# Reviewing a nanobody interface on a DUF6968 domain protein

The target, a DUF6968 domain-containing protein, presents a chemically mixed site. Leucine, isoleucine and valine side chains from a helix and a strand lie among glutamines, aspartates and loop backbone. A binder has to cover the nonpolar surface while accommodating polar groups that would otherwise bond to water.

Target sequence: MPGSRFLSGSDAMIILTHRLRLQSPQGERAIEIAIHQPEPDDRCWTCAYSIGWPDRTRKSQAYGLDALQALVMALQKIGSEIYTSDHHRSGSLRAEGDERGYGFPVPQGLKDMVIGSDADLV

Starting nanobody: QVQLQESGGGLVQAGGSLRLSCAASGRTSGIFFMAWFRQTPGKEREFVAAILLKTGLTLYADSVKGRLTISRGNAKNTVSLQMNVLKPDDTAVYYCAAVRRISGGSESYWGQGTQVTVSS

Predicted complex (target, then binder):
């Protein structure tokens, strides 16, 4: 995927936003997740995203052979990052509503980690 | 192989409505995600809406929220896009797309597209 002039996801329009809630000693905080419009790369597609963790906004991207695959890979990559985070392990992270899952699909290899309604998204 | 067939496109006046449908056939076992994209000449395909088939969870581009609605159809692996309060800027070829789980990953499939033209 190297060599694309579209590798900078900062220019792509945000197409989806999602919020989680994080409990901390300082109170409850919102965790904003943003996903950008998939854009072509020379031989593939890229889909950028961000996760607004309290101490640093995580920015990254996923790749796919077309726009849809890049989007699905981004959603699954976000799910993977949530479930492997210290915030999930400590029990501090919640869906915005009363849901017990976070609402993101995860790769098949992580299905044993998922909770609540997220099991339906694997 | 998966085949996707769109239908329901056409010409409509601004402010009007259309309903697009898409049905998947062939090797449909493992399809878990279906979506609509659209494309105007000279631009790349842009995301419109998607749905996770098992749960009905939907995702929308901000530009279409409140006007366009994706839903599961009555038949398996069928989705529709209800398009309301249409604007000339919604004129595009609308593509149905699906993702299927396979050994070692996933594959995506695209329909041939259906033209939507919104006249002022």
């Amino acid at each position: 995927m190297p060599g694309s002039r579209f590798l900078s996801g900062s220019d792509a329009m945000i197409i989806l936003t999602h919020r989680l809630r994080l409990q901390s000693p300082q109170g409850e905080r919102a965790i904003e997740i943003a996903i950008h419009q998939p854009e072509p790369d020379d031989r593939c597609w890229t889909c950028a995203y961000s996760i607004g963790w309290p101490d640093r906004t995580r920015k990254s991207q996923a790749y796919g052979l077309d726009a849809l695959q890049a989007l699905v890979m981004a959603l699954q990559k976000i799910g993977s990052e949530i479930y492997t985070s210290d915030h999930h392990r400590s029990g501090s992270l919640r869906a915005e509503g009363d849901e017990r899952g976070y609402g993101f699909p995860v790769p098949q290899g992580l299905k044993d980690m998922v909770i609540g309604s997220d099991a339906d998204l694997v | 192989q998966v085949q996707l067939q769109e239908s329901g496109g056409g010409l409509v006046q601004a402010g009007g409505s259309l309903r697009l449908s898409c049905a998947a056939s062939g090797r449909t076992s493992g399809i878990f995600f279906m979506a609509w994209f659209r494309q105007t000449p000279g631009k790349e395909r842009e995301f419109v809406a998607a749905i996770l088939l098992k749960t009905g969870l939907t995702l929308y581009a901000d530009s279409v929220k409140g006007r366009l609605t994706i839903s599961r159809g009555n038949a398996k692996n069928t989705v529709s896009l209800q398009m309301n309060v249409l604007k000339p800027d919604d004129t595009a070829v609308y593509y149905c797309a699906a993702v299927r789980r396979i050994s070692g990953g996933s594959e995506s499939y695209w329909g041939q597209g259906t033209q939507v033209t919104v006249s002022s």

Numbering runs sequentially along each chain, without an antibody scheme. Structures and outcomes alike are computed, not measured, with each effect drawn from a comparison of predicted interfaces. Every swap is made in the binder, on the running best.

## L to F at position 59

This CDR2 swap seems not to matter for predicted binding. The binder's L59 lies against the target's L16 and L75, and phenylalanine keeps both while reaching I15. One nonpolar side chain apparently serves as well as the other, and L59 stays.

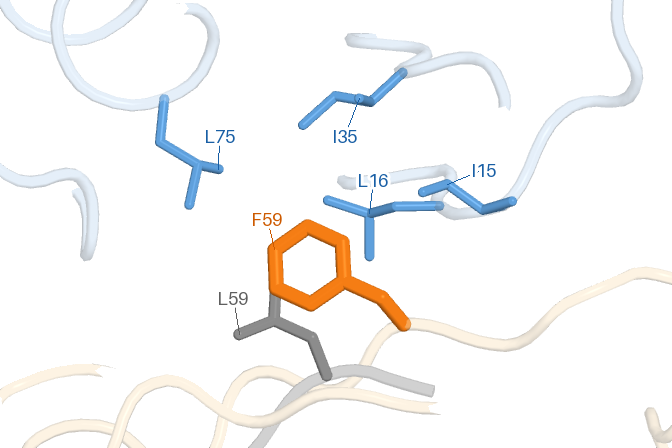
L to F at position 59 near target I15, L16, I35 and L75, with the old side chain gray, the new one orange and target residues blue. Dashes in these pictures mark polar contacts in a single prediction; the text counts only contacts that most of the models share.

## F to D at position 33

In silico, this CDR1 swap should lower affinity sharply. The binder's F33 covers L68, L71, V72 and L75 on the target helix. The candidate has no reliable modelled placement, but a likely cause is that aspartate brings a charge to a surface unable to compensate it. F33 stays.

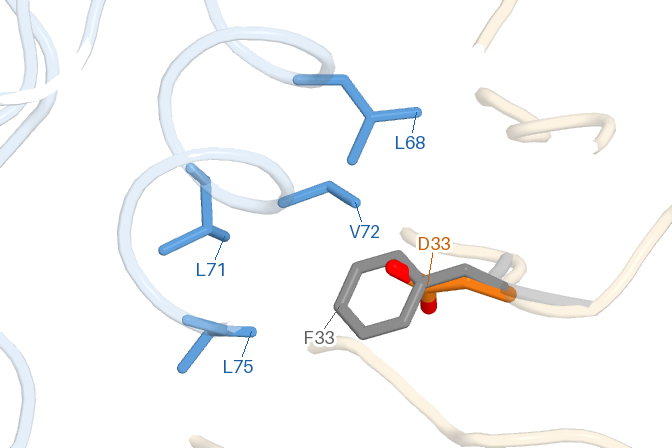
F to D at position 33, laid onto the earlier design's pose beside target L68, L71, V72 and L75.

## F to E at position 33

Glutamate here gives a far worse predicted binder, again without a dependable pose. Its extra methylene adds reach, but presumably still leaves a carboxylate facing the target's leucines and valine. The candidate is dropped.

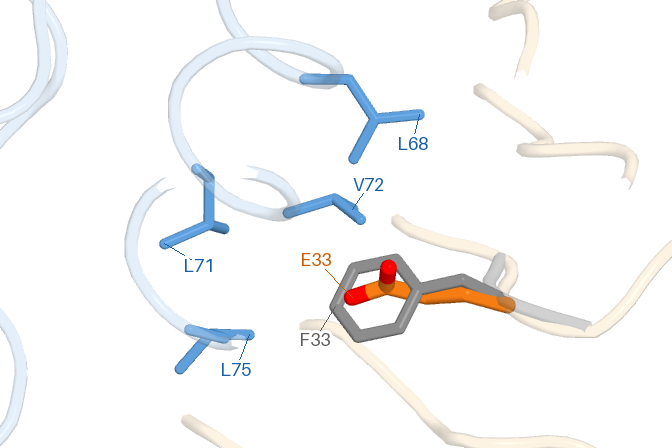
F to E at position 33, overlaid on the earlier pose with target L68, L71, V72 and L75.

## L to W at position 59

In this variant, the modelled interaction is weakened. Tryptophan keeps the target's L16 and meets P105, but gives up L75, while the binder's L57 picks up target L121. Since phenylalanine is tolerated, the larger indole may simply fit poorly between strand and helix. The running best is unchanged.

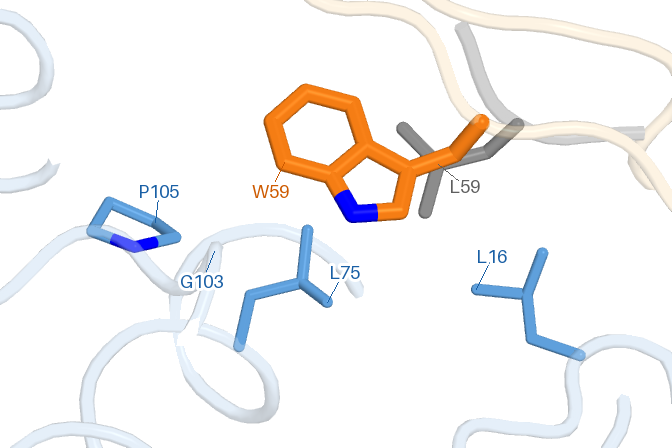
L to W at position 59 among target L16, L75, G103 and P105.

## S to L at position 108

Carrying this CDR3 swap, the binder is predicted to bind better than the running best. Serine only grazes the target's D66, L68 and Q69, whereas leucine settles against L68 and Q69, plausibly burying more of the helix.

Other contacts shift too. Binder F32, L57 and L59 gain target P105, L16 and I15 respectively, while binder E44 loses P40 and L52 loses L121. This candidate becomes the running best.

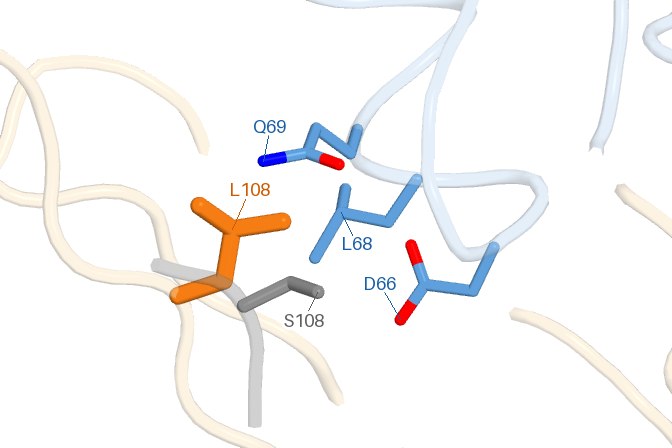
S to L at position 108 beside target D66, L68 and Q69.

## F to I at position 33 and R to I at position 101

With these swaps, computed binding comes out far weaker, and the complex cannot be placed with confidence. The pair removes both the ring on the target helix and the binder's R101, which hydrogen-bonds to the backbone of target L121 and V122. Either loss could be responsible, and neither swap is kept.

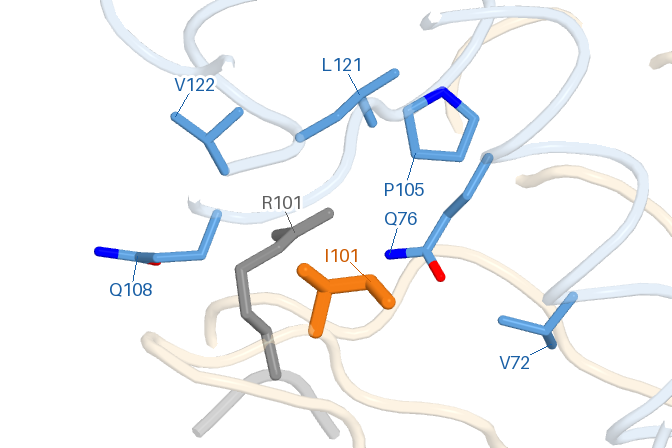
R to I at position 101, with target residues including Q76, L121 and V122.

## L to E at position 57

This CDR2 swap seems to hurt predicted binding badly. The binder's L57 rests on the target's L16, and the glutamate candidate yields no trustworthy pose. Putting a charge against that leucine is probably costly, so the swap is discarded.

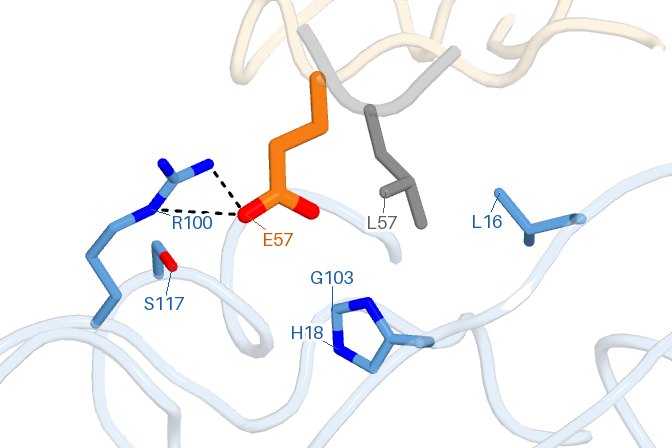
L to E at position 57 near target L16, H18 and G103.

## L to I at position 57

In silico, isoleucine should raise affinity. It keeps the target's L16 and adds H18 and G103. The two side chains have the same size and similar nonpolar character, so the gain likely comes from shape, with branching nearer the backbone suiting the place where strand meets loop. This is the new running best.

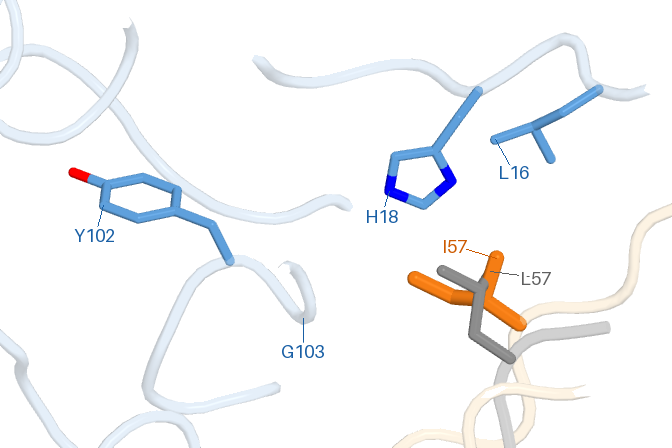
L to I at position 57 with target L16, H18, Y102 and G103.

## K to N at position 54 and L to I at position 59

This pair makes a far worse predicted binder. The binder's K54 forms a salt bridge with target D120. Asparagine touches D120 and L121 and hydrogen-bonds to the backbone of S117, but cannot pair charges. Binder I59 retains target I15 and L16, while binder K65 loses its bond to the backbone of I14.

The missing salt bridge is a reasonable suspect, though neither swap is tested alone. Both are dropped.

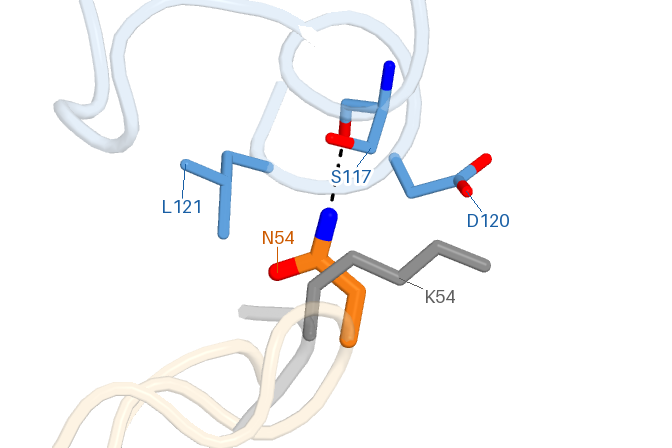
K to N at position 54 facing target S117, D120 and L121.

## F to Q at position 33

In the glutamine variant, the modelled interaction is greatly weakened and no pose is credible. Glutamine is neutral, so charge alone is unlikely to explain the losses at this position. Target L68, L71, V72 and L75 appear to need a nonpolar partner, and F33 remains.

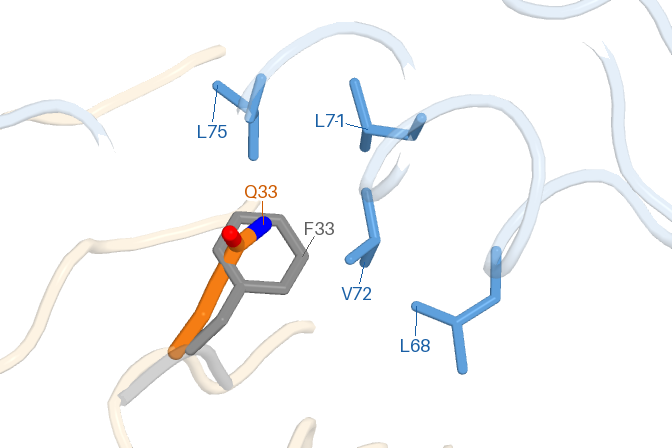
F to Q at position 33, superimposed on the earlier pose beside target L68, L71, V72 and L75.

## T to S at position 58 and L to F at position 59

Carrying both swaps, the binder is expected to bind like the running best. Position 58 only brushes the target strand with either side chain. Binder F59 adds target I35 and L75 to I15 and L16, yet the broader contact brings no evident benefit, echoing the earlier phenylalanine candidate. Neither swap goes forward.

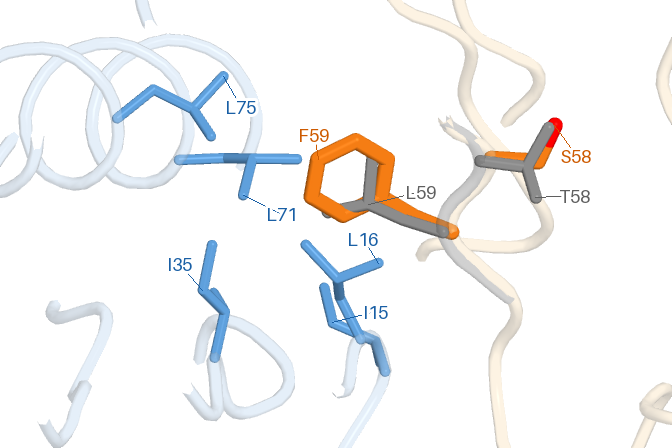
T to S at position 58 and L to F at position 59, with target I15, L16, I35, L71 and L75.

## T to S at position 55 and R to Q at position 101

With this pair, predicted binding comes out stronger than for the running best. Binder S55 keeps threonine's contact with target G103 and adds a hydrogen bond to its backbone. Binder Q101 gives up arginine's bonds to the backbone of target V106 and L121, and its contact with V122, to bond with Q76 on the helix.

Binder F32, L52 and I57 also gain target V72, P105 and F104 respectively. The smaller side chains may let the loops sit closer, but the credit cannot be divided. Both swaps enter the running best.

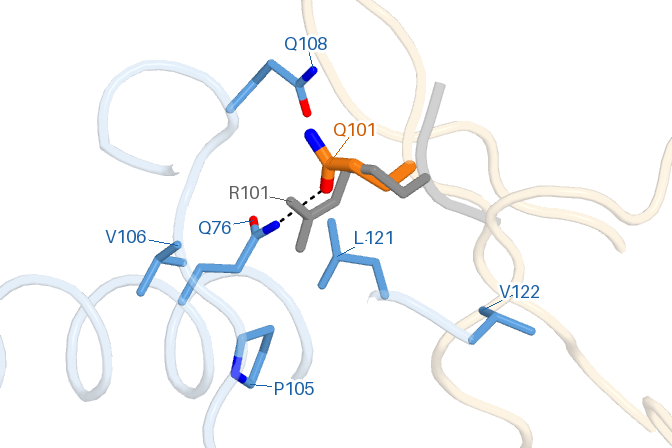
R to Q at position 101 amid target Q76, V106, L121 and V122.

## I to H at position 57 and S to D at position 106

Together these seem to hurt predicted binding severely. Histidine retains target L16 but loses isoleucine's contacts with H18, G103 and F104. Binder S55 also leaves G103, and L52 leaves L75.

Binder D106 hydrogen-bonds to target Q76, which serine hardly reaches, and binder W110 gains a bond to D66. These additions apparently fail to offset the looser CDR2, although either swap could be at fault. The candidate is set aside.

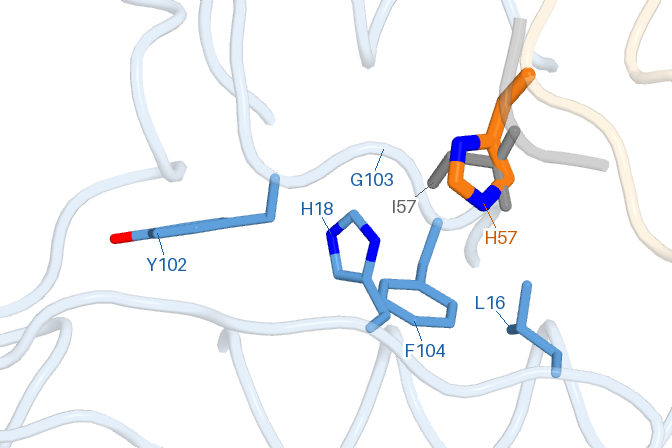
I to H at position 57 with target L16, H18, G103 and F104.

## V to H at position 99 and L to I at position 108

In silico, these CDR3 swaps should lower affinity drastically, and the pose becomes uncertain. Binder V99 contacts target L68 and V72, while L108 contacts L68 and Q69. A bulkier, polar histidine may suit that surface poorly, but the reshaped side chain at 108 could also contribute. Neither is retained.

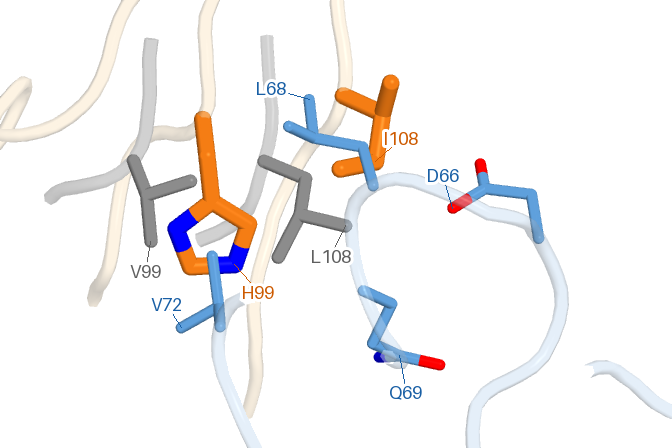
V to H at position 99 and L to I at position 108, beside target D66, L68, Q69 and V72.

## I to F at position 102

This CDR3 swap brings essentially no change in predicted binding. Both side chains merely skim the target's Q108, so the ring probably has little to bury. I102 stays.

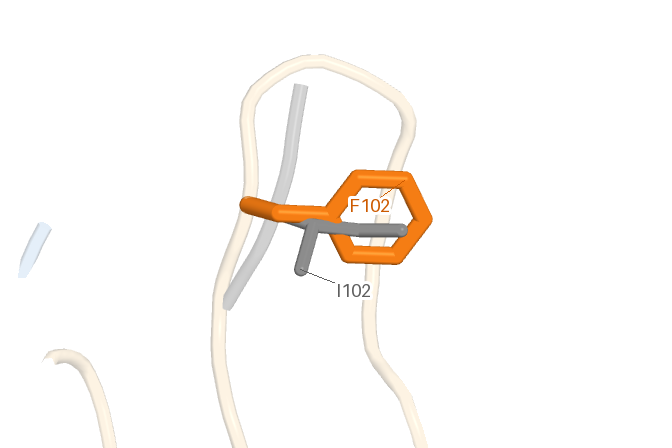
I to F at position 102, with no target residue close enough to be drawn.

## F to L at position 33

In the leucine variant, the modelled interaction is about preserved. Leucine makes only light contact with target L68, V72 and L75 and no longer reaches L71, while binder A97 loses L68. These thinner contacts do not explain the even outcome, though it suggests that nonpolar character matters more here than the ring itself. F33 is kept.

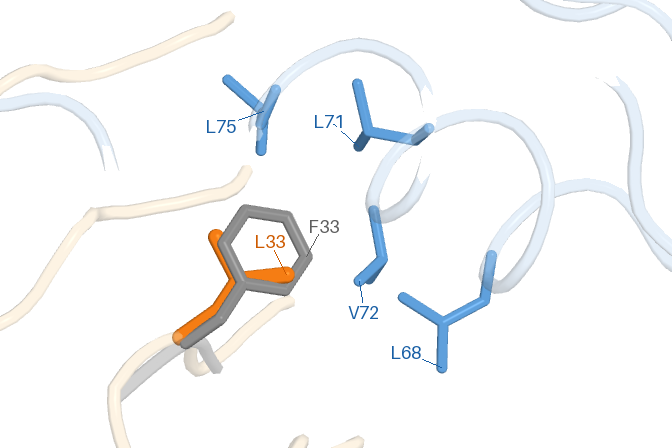
F to L at position 33 beside target L68, L71, V72 and L75.

## The resulting design

The overall best carries T to S at position 55, L to I at position 57, R to Q at position 101 and S to L at position 108. It is predicted to bind far better than the starting nanobody, with a confidently modelled interface.

Final sequence: QVQLQESGGGLVQAGGSLRLSCAASGRTSGIFFMAWFRQTPGKEREFVAAILLKSGITLYADSVKGRLTISRGNAKNTVSLQMNVLKPDDTAVYYCAAVRQISGGSELYWGQGTQVTVSS

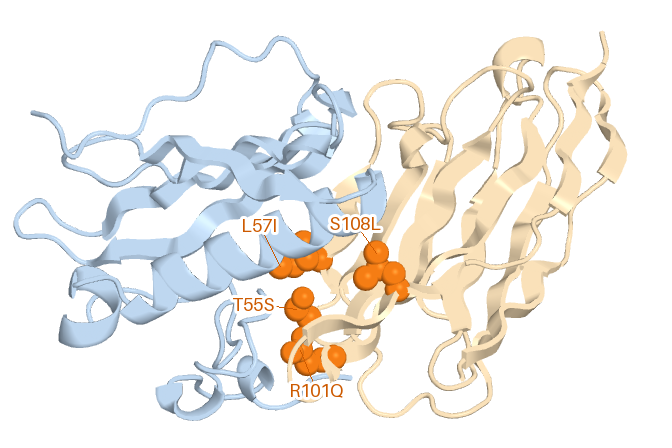
The whole final complex, with the target pale blue, the binder pale orange and the side chains that differ from the start as orange spheres.

## What the target wants from a binder

The predictions favor nonpolar cover over the target helix from A67 to L75. Binder F33 and V99 supply it, alongside F32, L52, A97 and the framework's F37, F47 and W110. Position 33 accepts phenylalanine or leucine, and leucine is preferred to serine at 108.

Along the target strand, the predictions favor isoleucine at binder position 57, reaching from L16 and H18 to G103 and F104, and leucine or phenylalanine at 59. At the rim, the favored arrangement pairs binder K54 with target D120, S55 with the G103 backbone and Q101 with Q76, although support for each comes only from paired swaps.

The swaps to avoid are aspartate, glutamate or glutamine at 33, glutamate at 57 and tryptophan at 59. Histidine at 57 or 99 and isoleucine at 33 are suspect, but are never tested alone. Extra contact is no guarantee of improvement, and phenylalanine at 59 or 102 offers no predicted gain.